# Nanobody variants against a Parapedobacter DUF2218 protein

The starting design was a 126-residue nanobody that sat with its CDR3 along a helix, loop and strand of the target, a DUF2218 domain-containing protein from Parapedobacter.

Target sequence: MKKSISIIQTQAASSYIGKLCRHFRHKTEATYTPTTGRAIFPFGTCEMIAKPDQLVFDITASNAEDIEKIKGVLVRHLLKFSYKEELIIEWQDDMASSTD

Starting design: QVQLVESGGGLVQPGGSLRLSCAASGFSFSSPISYYMGWFRQAPGQGLEAVAAISSDGDDIYYADSVKGRFTISRDNSKNTLYLQMNSLRAEDTAVYYCAANILEEGPGSRIRQYWGQGTLVTVSS

The predicted pose of the binder on its target:
């Protein structure tokens, strides 16, 4: 299993989680609370955490290609939901690979 | 440099129509770049409200509930221009309307950059 984590600086994390999960549940399993989210795709899983100043994505998939698919899905939808701010989205891939 | 320039605002009576244009430069609607573009408005003393938006492939379109059925977003890729057709205008549509784009820029990491036009005033008044 491969993992990747992104920590995005924003004060709107709960709103993004809600928008993302409401959108995803039309096509896949997605559930959320004010502070957490989870989306299960055929190609992997995204766990989401809302902190006061941060949105955390923690994604898991079988291989690197599917990790990149999930990244693309998340970023494409953030393009549409982040109308009030710029976001910087950096990914930290599986730390066991030591790719830093 | 990405620039967005709005035009088409003005004074119109209730029930009237206007078409707003947003000419984009610094990127092409025909390129494979991922973006989400739309129209936002701000009435005097109010916060910013998203009005309508469209994705780079044209398949994902948003309208605020307050404008559904009255406003239509569209674009012409050959002219690199985004439009907002506003029909059945009401006094509460009075606002400065902004064209905005969220553009995915590749580099070290992924970055969603926001670009805004300077705005065009729409006044709906008898």
């Amino acid at each position: 299993m491969k993992k990747s984590i992104s920590i995005i600086q924003t004060q709107a994390a709960s709103s993004y989680i809600g928008k993302l999960c409401r959108h995803f549940r039309h096509k896949t399993e997605a559930t959320y609370t004010p502070t957490t989210g989870r989306a299960i795709f055929p190609f992997g899983t995204c766990e989401m955490i809302a902190k006061p100043d941060q949105l955390v994505f923690d994604i898991t998939a079988s291989n690197a290609e599917d990790i990149e698919k999930i990244k693309g899905v998340l970023v494409r939808h953030l393009l549409k939901f982040s109308y009030k701010e710029e976001l910087i989205i950096e990914w930290q891939d599986d730390m066991a690979s030591s790719t830093d | 440099q990405v620039q967005l320039v709005e035009s088409g605002g003005g004074l119109v009576q209730p029930g009237g129509s206007l078409r707003l244009s947003c000419a984009a430069s610094g990127f092409s609607f025909s390129s494979p770049i991922s973006y989400y573009m739309g129209w936002f408005r701000q009435a005097p003393g109010q916060g910013l409200e998203a009005v309508a938006a469209i994705s780079s492939d044209g398949d994902d379109i948003y309208y605020a509930d307050s404008v559904k059925g009255r406003f239509t977003i569209s674009r012409d890729n050959s002219k690199n221009t985004l439009y907002l057709q506003m029909n059945s205008l009401r006094a509460e549509d009075t606002a400065v309307y902004y064209c905005a784009a969220n553009i995915l820029e590749e580099g070290p990491g992924s970055r969603i950059r926001q670009y805004w036009g300077q705005g065009t005033l729409v006044t709906v008044s008898s």

Structures and outcomes were computed rather than measured, with each effect resting on how a modelled interface was rated. Numbering is sequential along each chain and follows no antibody scheme.

Binder S110 and I112 formed backbone hydrogen bonds with target strand residues I89 and L87, while the I112 side chain lay among target V75, L78, L79 and I89. Binder N102 hydrogen-bonded to the target where the helix gave way to the loop, and framework F40 rested against target Y83. Salt bridges joined binder D60 to target K80 and binder R113 to target E86.

## 1. Y36N, G109V and Q114L

In the starting design, binder Y36 lay against target L79 and K80, and binder G109 grazed target I89 and E90. Binder Q114 touched target E85 and E86 and hydrogen-bonded to the loop backbone at S82, Y83 and E85.

The predicted effect of the swaps was strongly positive, and this variant became the running best. Binder V109 rested on target E90, while L114 lay along target K84, E85 and E86, with a backbone hydrogen bond to E86. Binder N36 only brushed the helix. Added nonpolar contact from CDR3 may have helped, but no swap could be credited alone.

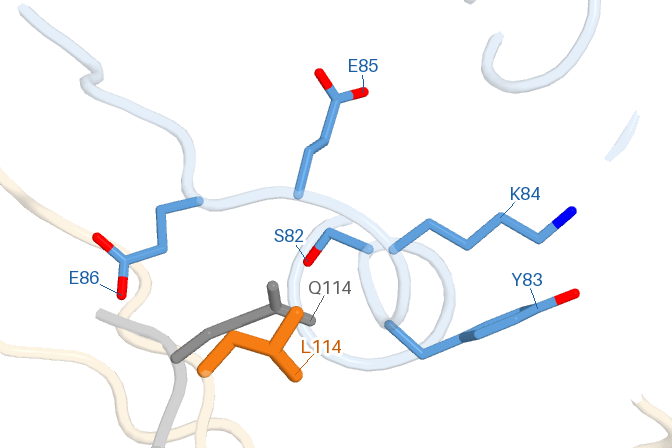
Q114L beside target S82 to E86, with the old side chain in gray, the new one in orange and target residues in blue. In every panel, a dashed line is a polar contact in that particular model; the text follows the consensus of the predictions, so the two can differ.

## 2. L114P

Proline replaced binder L114, which had touched target K84, E85 and E86. The result was a far better predicted binder and took over as the running best, retaining N36 and V109.

P114 sat against target Y83, E85 and E86. Target Y83 also gained hydrogen bonds with binder N36 and contact with binder A100. Proline restricts the backbone, and it may have held the end of CDR3 in a shape that let the binder close around this tyrosine.

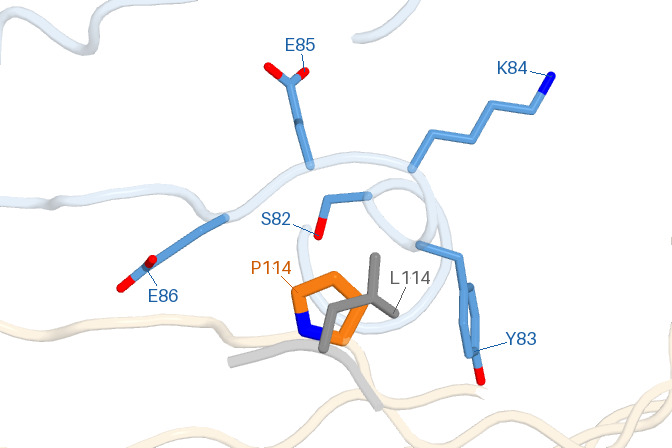
L114P and the target loop from S82 to E86.

## 3. P114R

Binder P114, resting on target Y83, E85 and E86, became arginine. This swap was predicted to impair binding severely, so proline stayed.

R114 hydrogen-bonded to the backbone of target Y83 and K84, but binder N36 lost its hydrogen bonds to Y83. Despite the nearby target glutamates, no salt bridge to R114 appeared. A compact, rigid shape probably mattered more here than complementary charge.

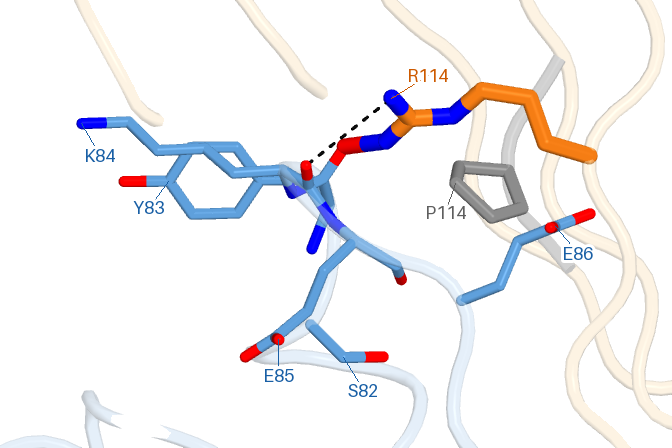
P114R alongside target S82 to E86.

## 4. E106L

This swap put leucine in place of binder E106, a CDR3 residue with no consistent target contact. The predicted effect was strongly negative, and E106 was kept.

The variant could not be placed reliably on the target, so contacts did not explain the result. Glutamate may have supported the conformation of CDR3.

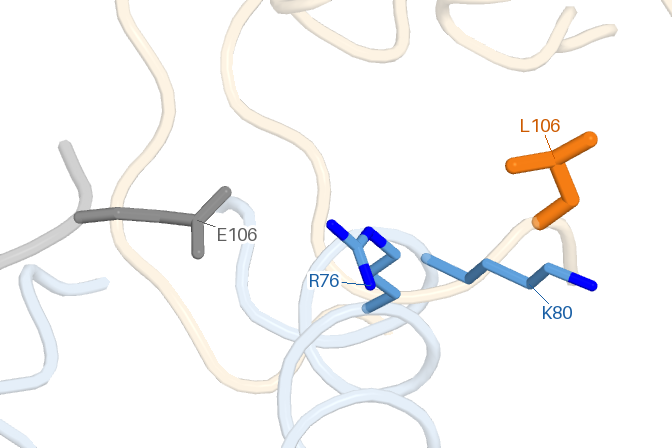
E106L near target R76 and K80, with the variant superimposed on the earlier design's pose.

## 5. N102M, R111N and I112V

Binder N102 had hydrogen-bonded to target S82 and the L79 backbone, and binder R111 had paired with target E86 and touched I88. Binder I112 had nestled among target L78, L79 and I89. Together the swaps were expected to hurt badly, and none was retained.

The pose shifted: V112 paired its backbone with target I89 instead of L87, and N111 moved to target E90 and W91. M102 touched target L79, E86 and L87 without hydrogen bonding. Losing polar anchors may have let CDR3 slide along the strand.

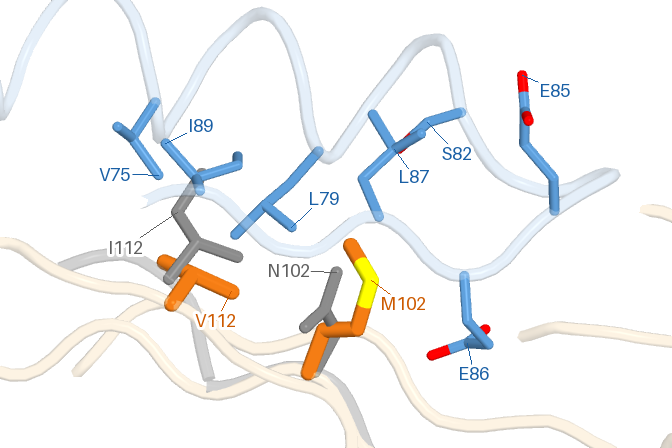
I112V and N102M near target L79, E86, L87 and I89, with the old binder overlaid on the new pose.

## 6. N36S, N102L and V109G

Before these swaps, binder N36 hydrogen-bonded to target Y83, binder N102 did so to target L79 and S82, and binder V109 touched target E90. The variant was a much poorer predicted binder than the running best and was set aside.

S36 bonded to the target L79 backbone instead, and G109 hardly reached the target. L102 touched target L79, K80, S82 and Y83, but its side chain could not form hydrogen bonds. Nonpolar contact apparently did not make up for the combined losses.

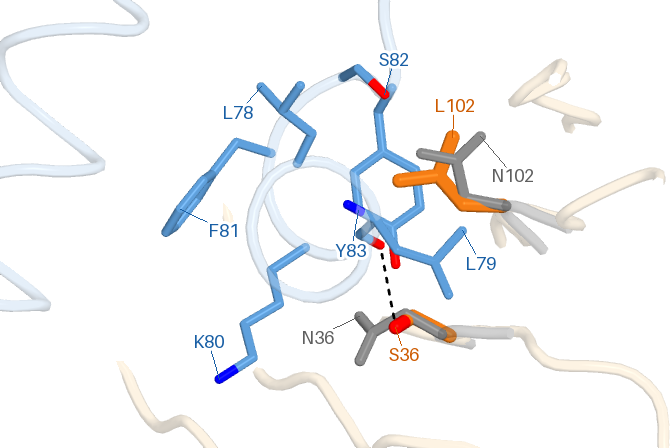
N102L and N36S with target L78 to Y83.

## 7. I33T, N36S and P114R

Binder I33 had no regular partner on the target, whereas binder N36 and P114 both engaged target Y83. The combination was predicted to impair binding greatly, leaving the running best unchanged.

T33 stayed out of contact, S36 skimmed target L79, and R114 lay against target K84 and E86. Target Y83 left binder A100 and met binder A53 and Y62. P114R, already unfavorable alone, plausibly accounted for much of the decline.

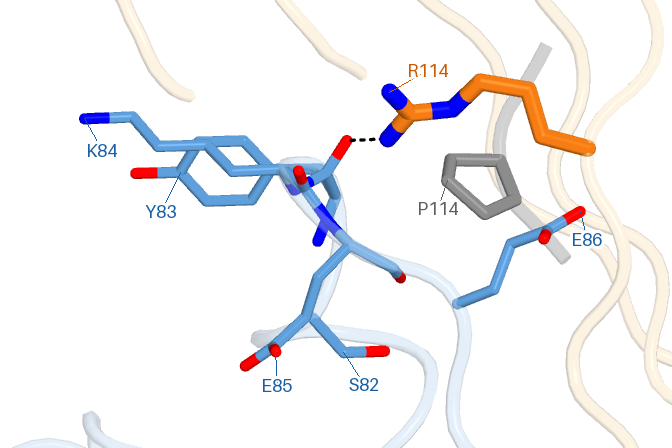
P114R next to target loop residues S82 to E86.

## 8. N102F

Phenylalanine replaced binder N102, which had touched target L79 and Y83 while hydrogen-bonding to S82 and the L79 backbone. A large negative effect was predicted, and asparagine remained.

F102 leaned on target S82 and Y83 without those bonds. Target Y83 also lost its hydrogen bonds to binder N36 and its contact with binder A100, suggesting that the bulky ring disturbed its neighbors too.

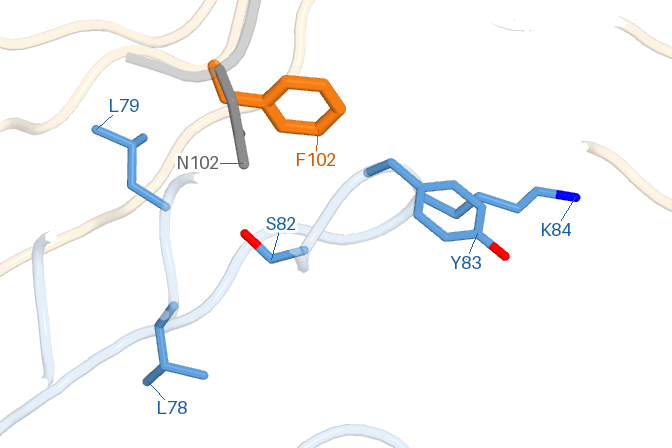
N102F among target L78, L79, S82, Y83 and K84.

## 9. N102S, I103V and I112F

In the running best, binder N102 bonded to target L79 and S82, binder I103 grazed target L79, and binder I112 met target L78, L79 and I89. These swaps made a far poorer predicted binder and were dropped.

S102 preserved the hydrogen bonds but no longer packed against target L79, and V103 remained peripheral. F112 additionally reached target V75, S82 and L87. The contacts gave no clear explanation, though serine may have been too small or the ring too large for a good fit.

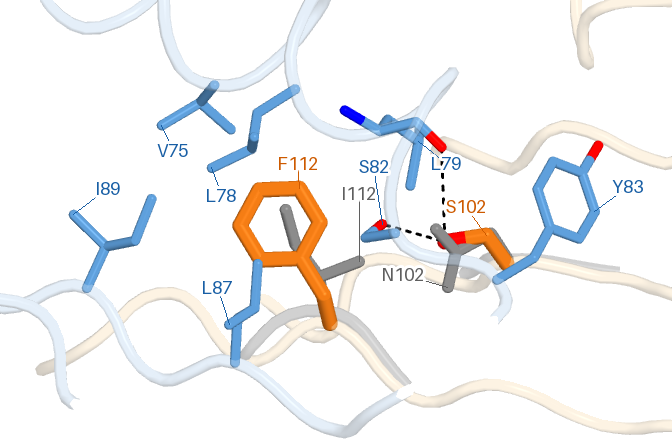
I112F and N102S with target V75, L78, L79, S82, Y83, L87 and I89.

## 10. M37G, E106K and I112Y

The backbone of binder M37 had hydrogen-bonded to target Y83. Binder E106 had no stable contact, and I112 had covered the target's hydrophobic patch. Binding was predicted to be sharply impaired, so the running best stood.

In a shifted pose, G37 and K106 made no lasting contact, and Y112 touched target V75, L79 and I89 but not L78. Binder D60 gained a salt bridge to target R76, while binder N102 lost its bond to target S82. Glycine's flexibility, the charge reversal or tyrosine's bulk could each have contributed.

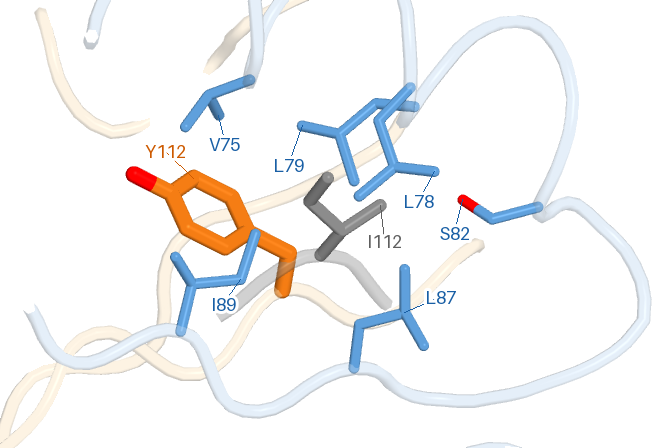
I112Y amid target V75, L78, L79, S82, L87 and I89.

## 11. N102K, V109G and P114R

Binder N102 had bonded to target L79 and S82, V109 had touched target E90, and P114 had rested on the target loop. The swaps were expected to hurt considerably and were not carried forward.

No dependable pose emerged, leaving the new contacts unknown. Given its effect alone, P114R may have been enough to cause a decline.

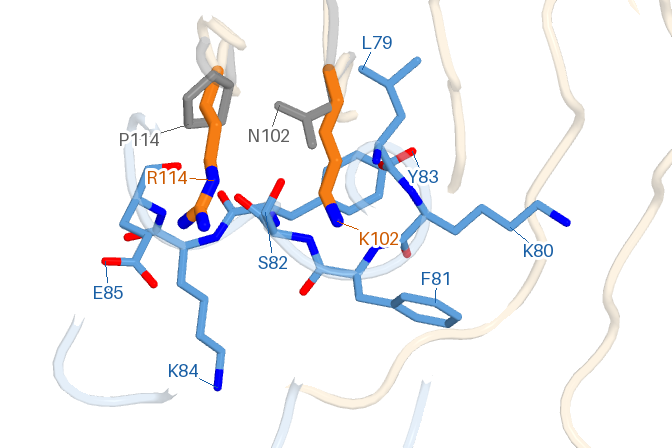
N102K and P114R beside target L79 to E85, with the variant placed on the earlier design's pose.

## 12. N102R

Binder N102, the hydrogen-bonding partner of target L79 and S82, became arginine. The predicted effect was large and negative, and N102 was retained.

R102 bonded to the backbone of target L79 and F81 but not to S82. As with phenylalanine, binder N36 lost its bonds to target Y83, and binder A100 lost contact with it. Polarity was apparently insufficient in a side chain this long.

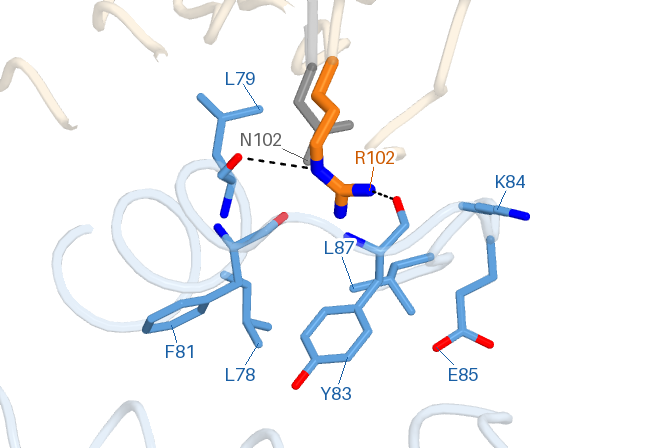
R102 from the N102R swap near target L79, F81, Y83 and L87.

## 13. A100M, I112H and P114K

Binder A100 and P114 had both touched target Y83, while I112 had lain on target L78, L79 and I89. A much poorer predicted binder resulted, and the running best was kept.

H112 lost the backbone pairing with target L87 and touched target L79, S82 and E86. M100 scarcely met target Y83, and K114 bonded to that tyrosine's backbone. Polar histidine probably suited the hydrophobic patch poorly, although its share was not isolated.

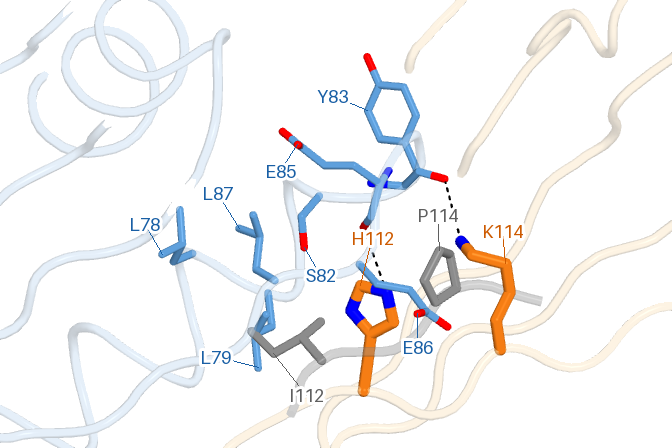
I112H and P114K with target L78, L79, S82, Y83 and E85 to L87.

## 14. R111E

This swap reversed the charge of binder R111, which had formed a salt bridge with target E86 and lain against I88. It was predicted to impair binding heavily, so arginine stayed.

The complex could not be modelled with confidence. A likely reason was that glutamate replaced attraction with repulsion beside target E85, E86 and E90.

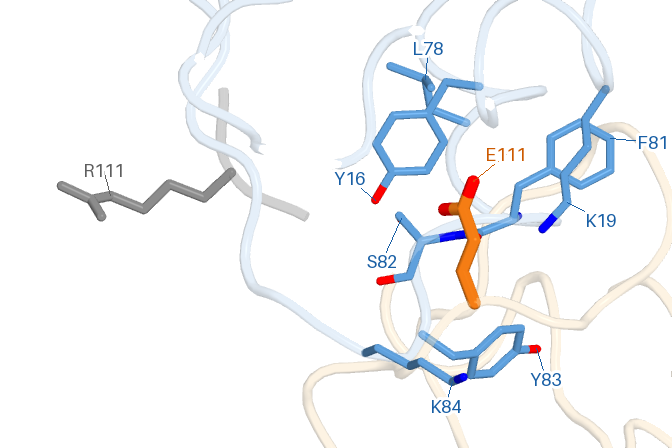
R111E, with the variant overlaid on the earlier design's pose and target Y16, K19, L78 and F81 to K84 drawn.

## 15. Y35W, L104Q and R113K

Binder Y35 had brushed target L79, L104 had covered target V75 and L79, and R113 had formed a salt bridge with target E86. The predicted effect was negative, and the swaps were not adopted.

W35 remained marginal, Q104 touched only target V75, and K113 met target E86 without the salt bridge. Binder I112 gained contact with target V75. Reduced nonpolar cover of the helix at binder position 104 and the lost charge pair may both have contributed.

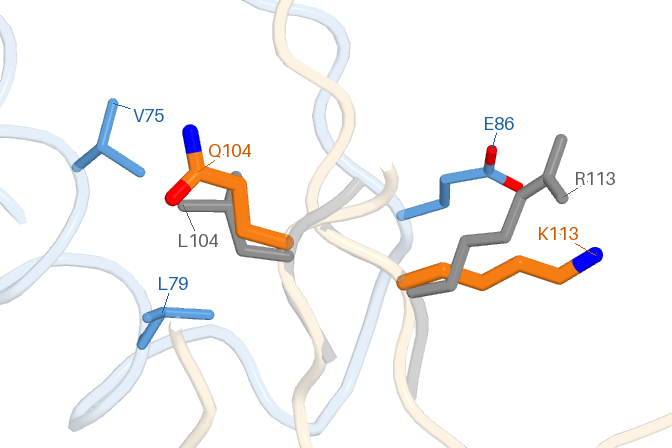
L104Q and R113K near target V75, L79 and E86.

## 16. Y35D, L104V and P114E

Binder Y35 had lain at the edge of target L79, L104 against target V75 and L79, and P114 against target Y83, E85 and E86. This set was expected to hurt greatly and did not replace the running best.

The pose was too uncertain to assign contacts. Losing proline and adding negative charge near an acidic loop were plausible causes, inseparable from the shortening of L104.

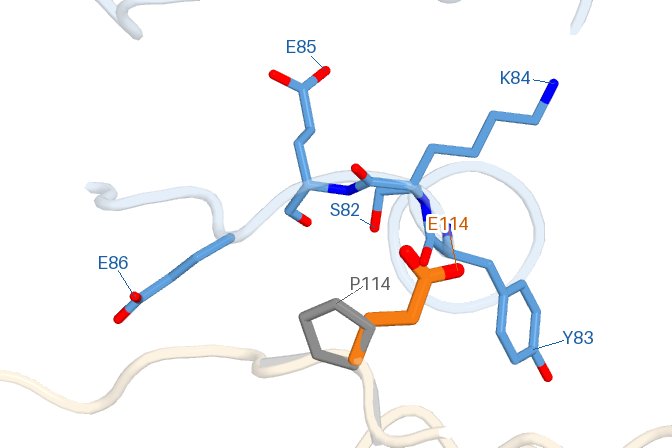
P114E beside target S82 to E86, with the variant superimposed on the earlier design's pose.

## The final design and what the target wants

The best overall was variant 2, a far better predicted binder than the start, from which it differed by Y36N, G109V and Q114P.

Final design: QVQLVESGGGLVQPGGSLRLSCAASGFSFSSPISYNMGWFRQAPGQGLEAVAAISSDGDDIYYADSVKGRFTISRDNSKNTLYLQMNSLRAEDTAVYYCAANILEEGPVSRIRPYWGQGTLVTVSS

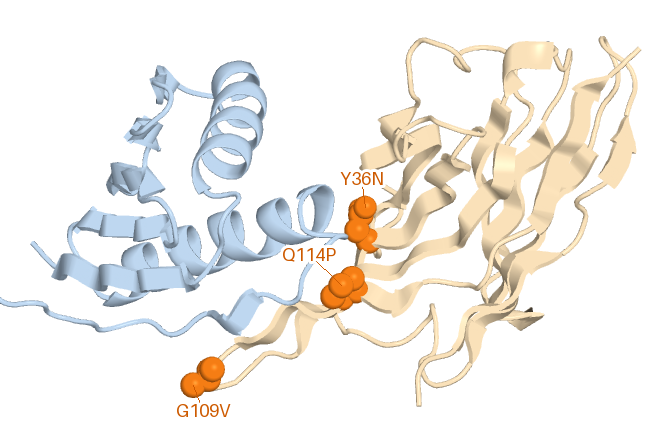
The final complex, with the target in pale blue, the binder in pale orange and side chains that differ from the start as orange spheres.

The predictions favored a binder that surrounded target Y83, here with N36, M37, F40, A100, N102, P114 and W116. Single swaps supported rigid proline over leucine or arginine at binder position 114, and compact, hydrogen-bonding asparagine over phenylalanine or arginine at 102. Binder N36 and V109 were favored only in combination with other changes.

Along the target's helix and strand, the favored design offered aliphatic L104 and I112 to the patch formed by target V75, L78, L79 and I89, and paired backbones through binder S110 and I112. Those side-chain preferences also came from combined swaps. Complementary charges completed the interface, with binder R111 and R113 facing target E86 and binder D60 facing target K80.

On the binder, the predictions argued against long or bulky residues at 102, charged residues at 114, negative charge at 111 and, less certainly, aromatic or polar replacements at 112. They also favored keeping E106, even though it made no steady contact with the target.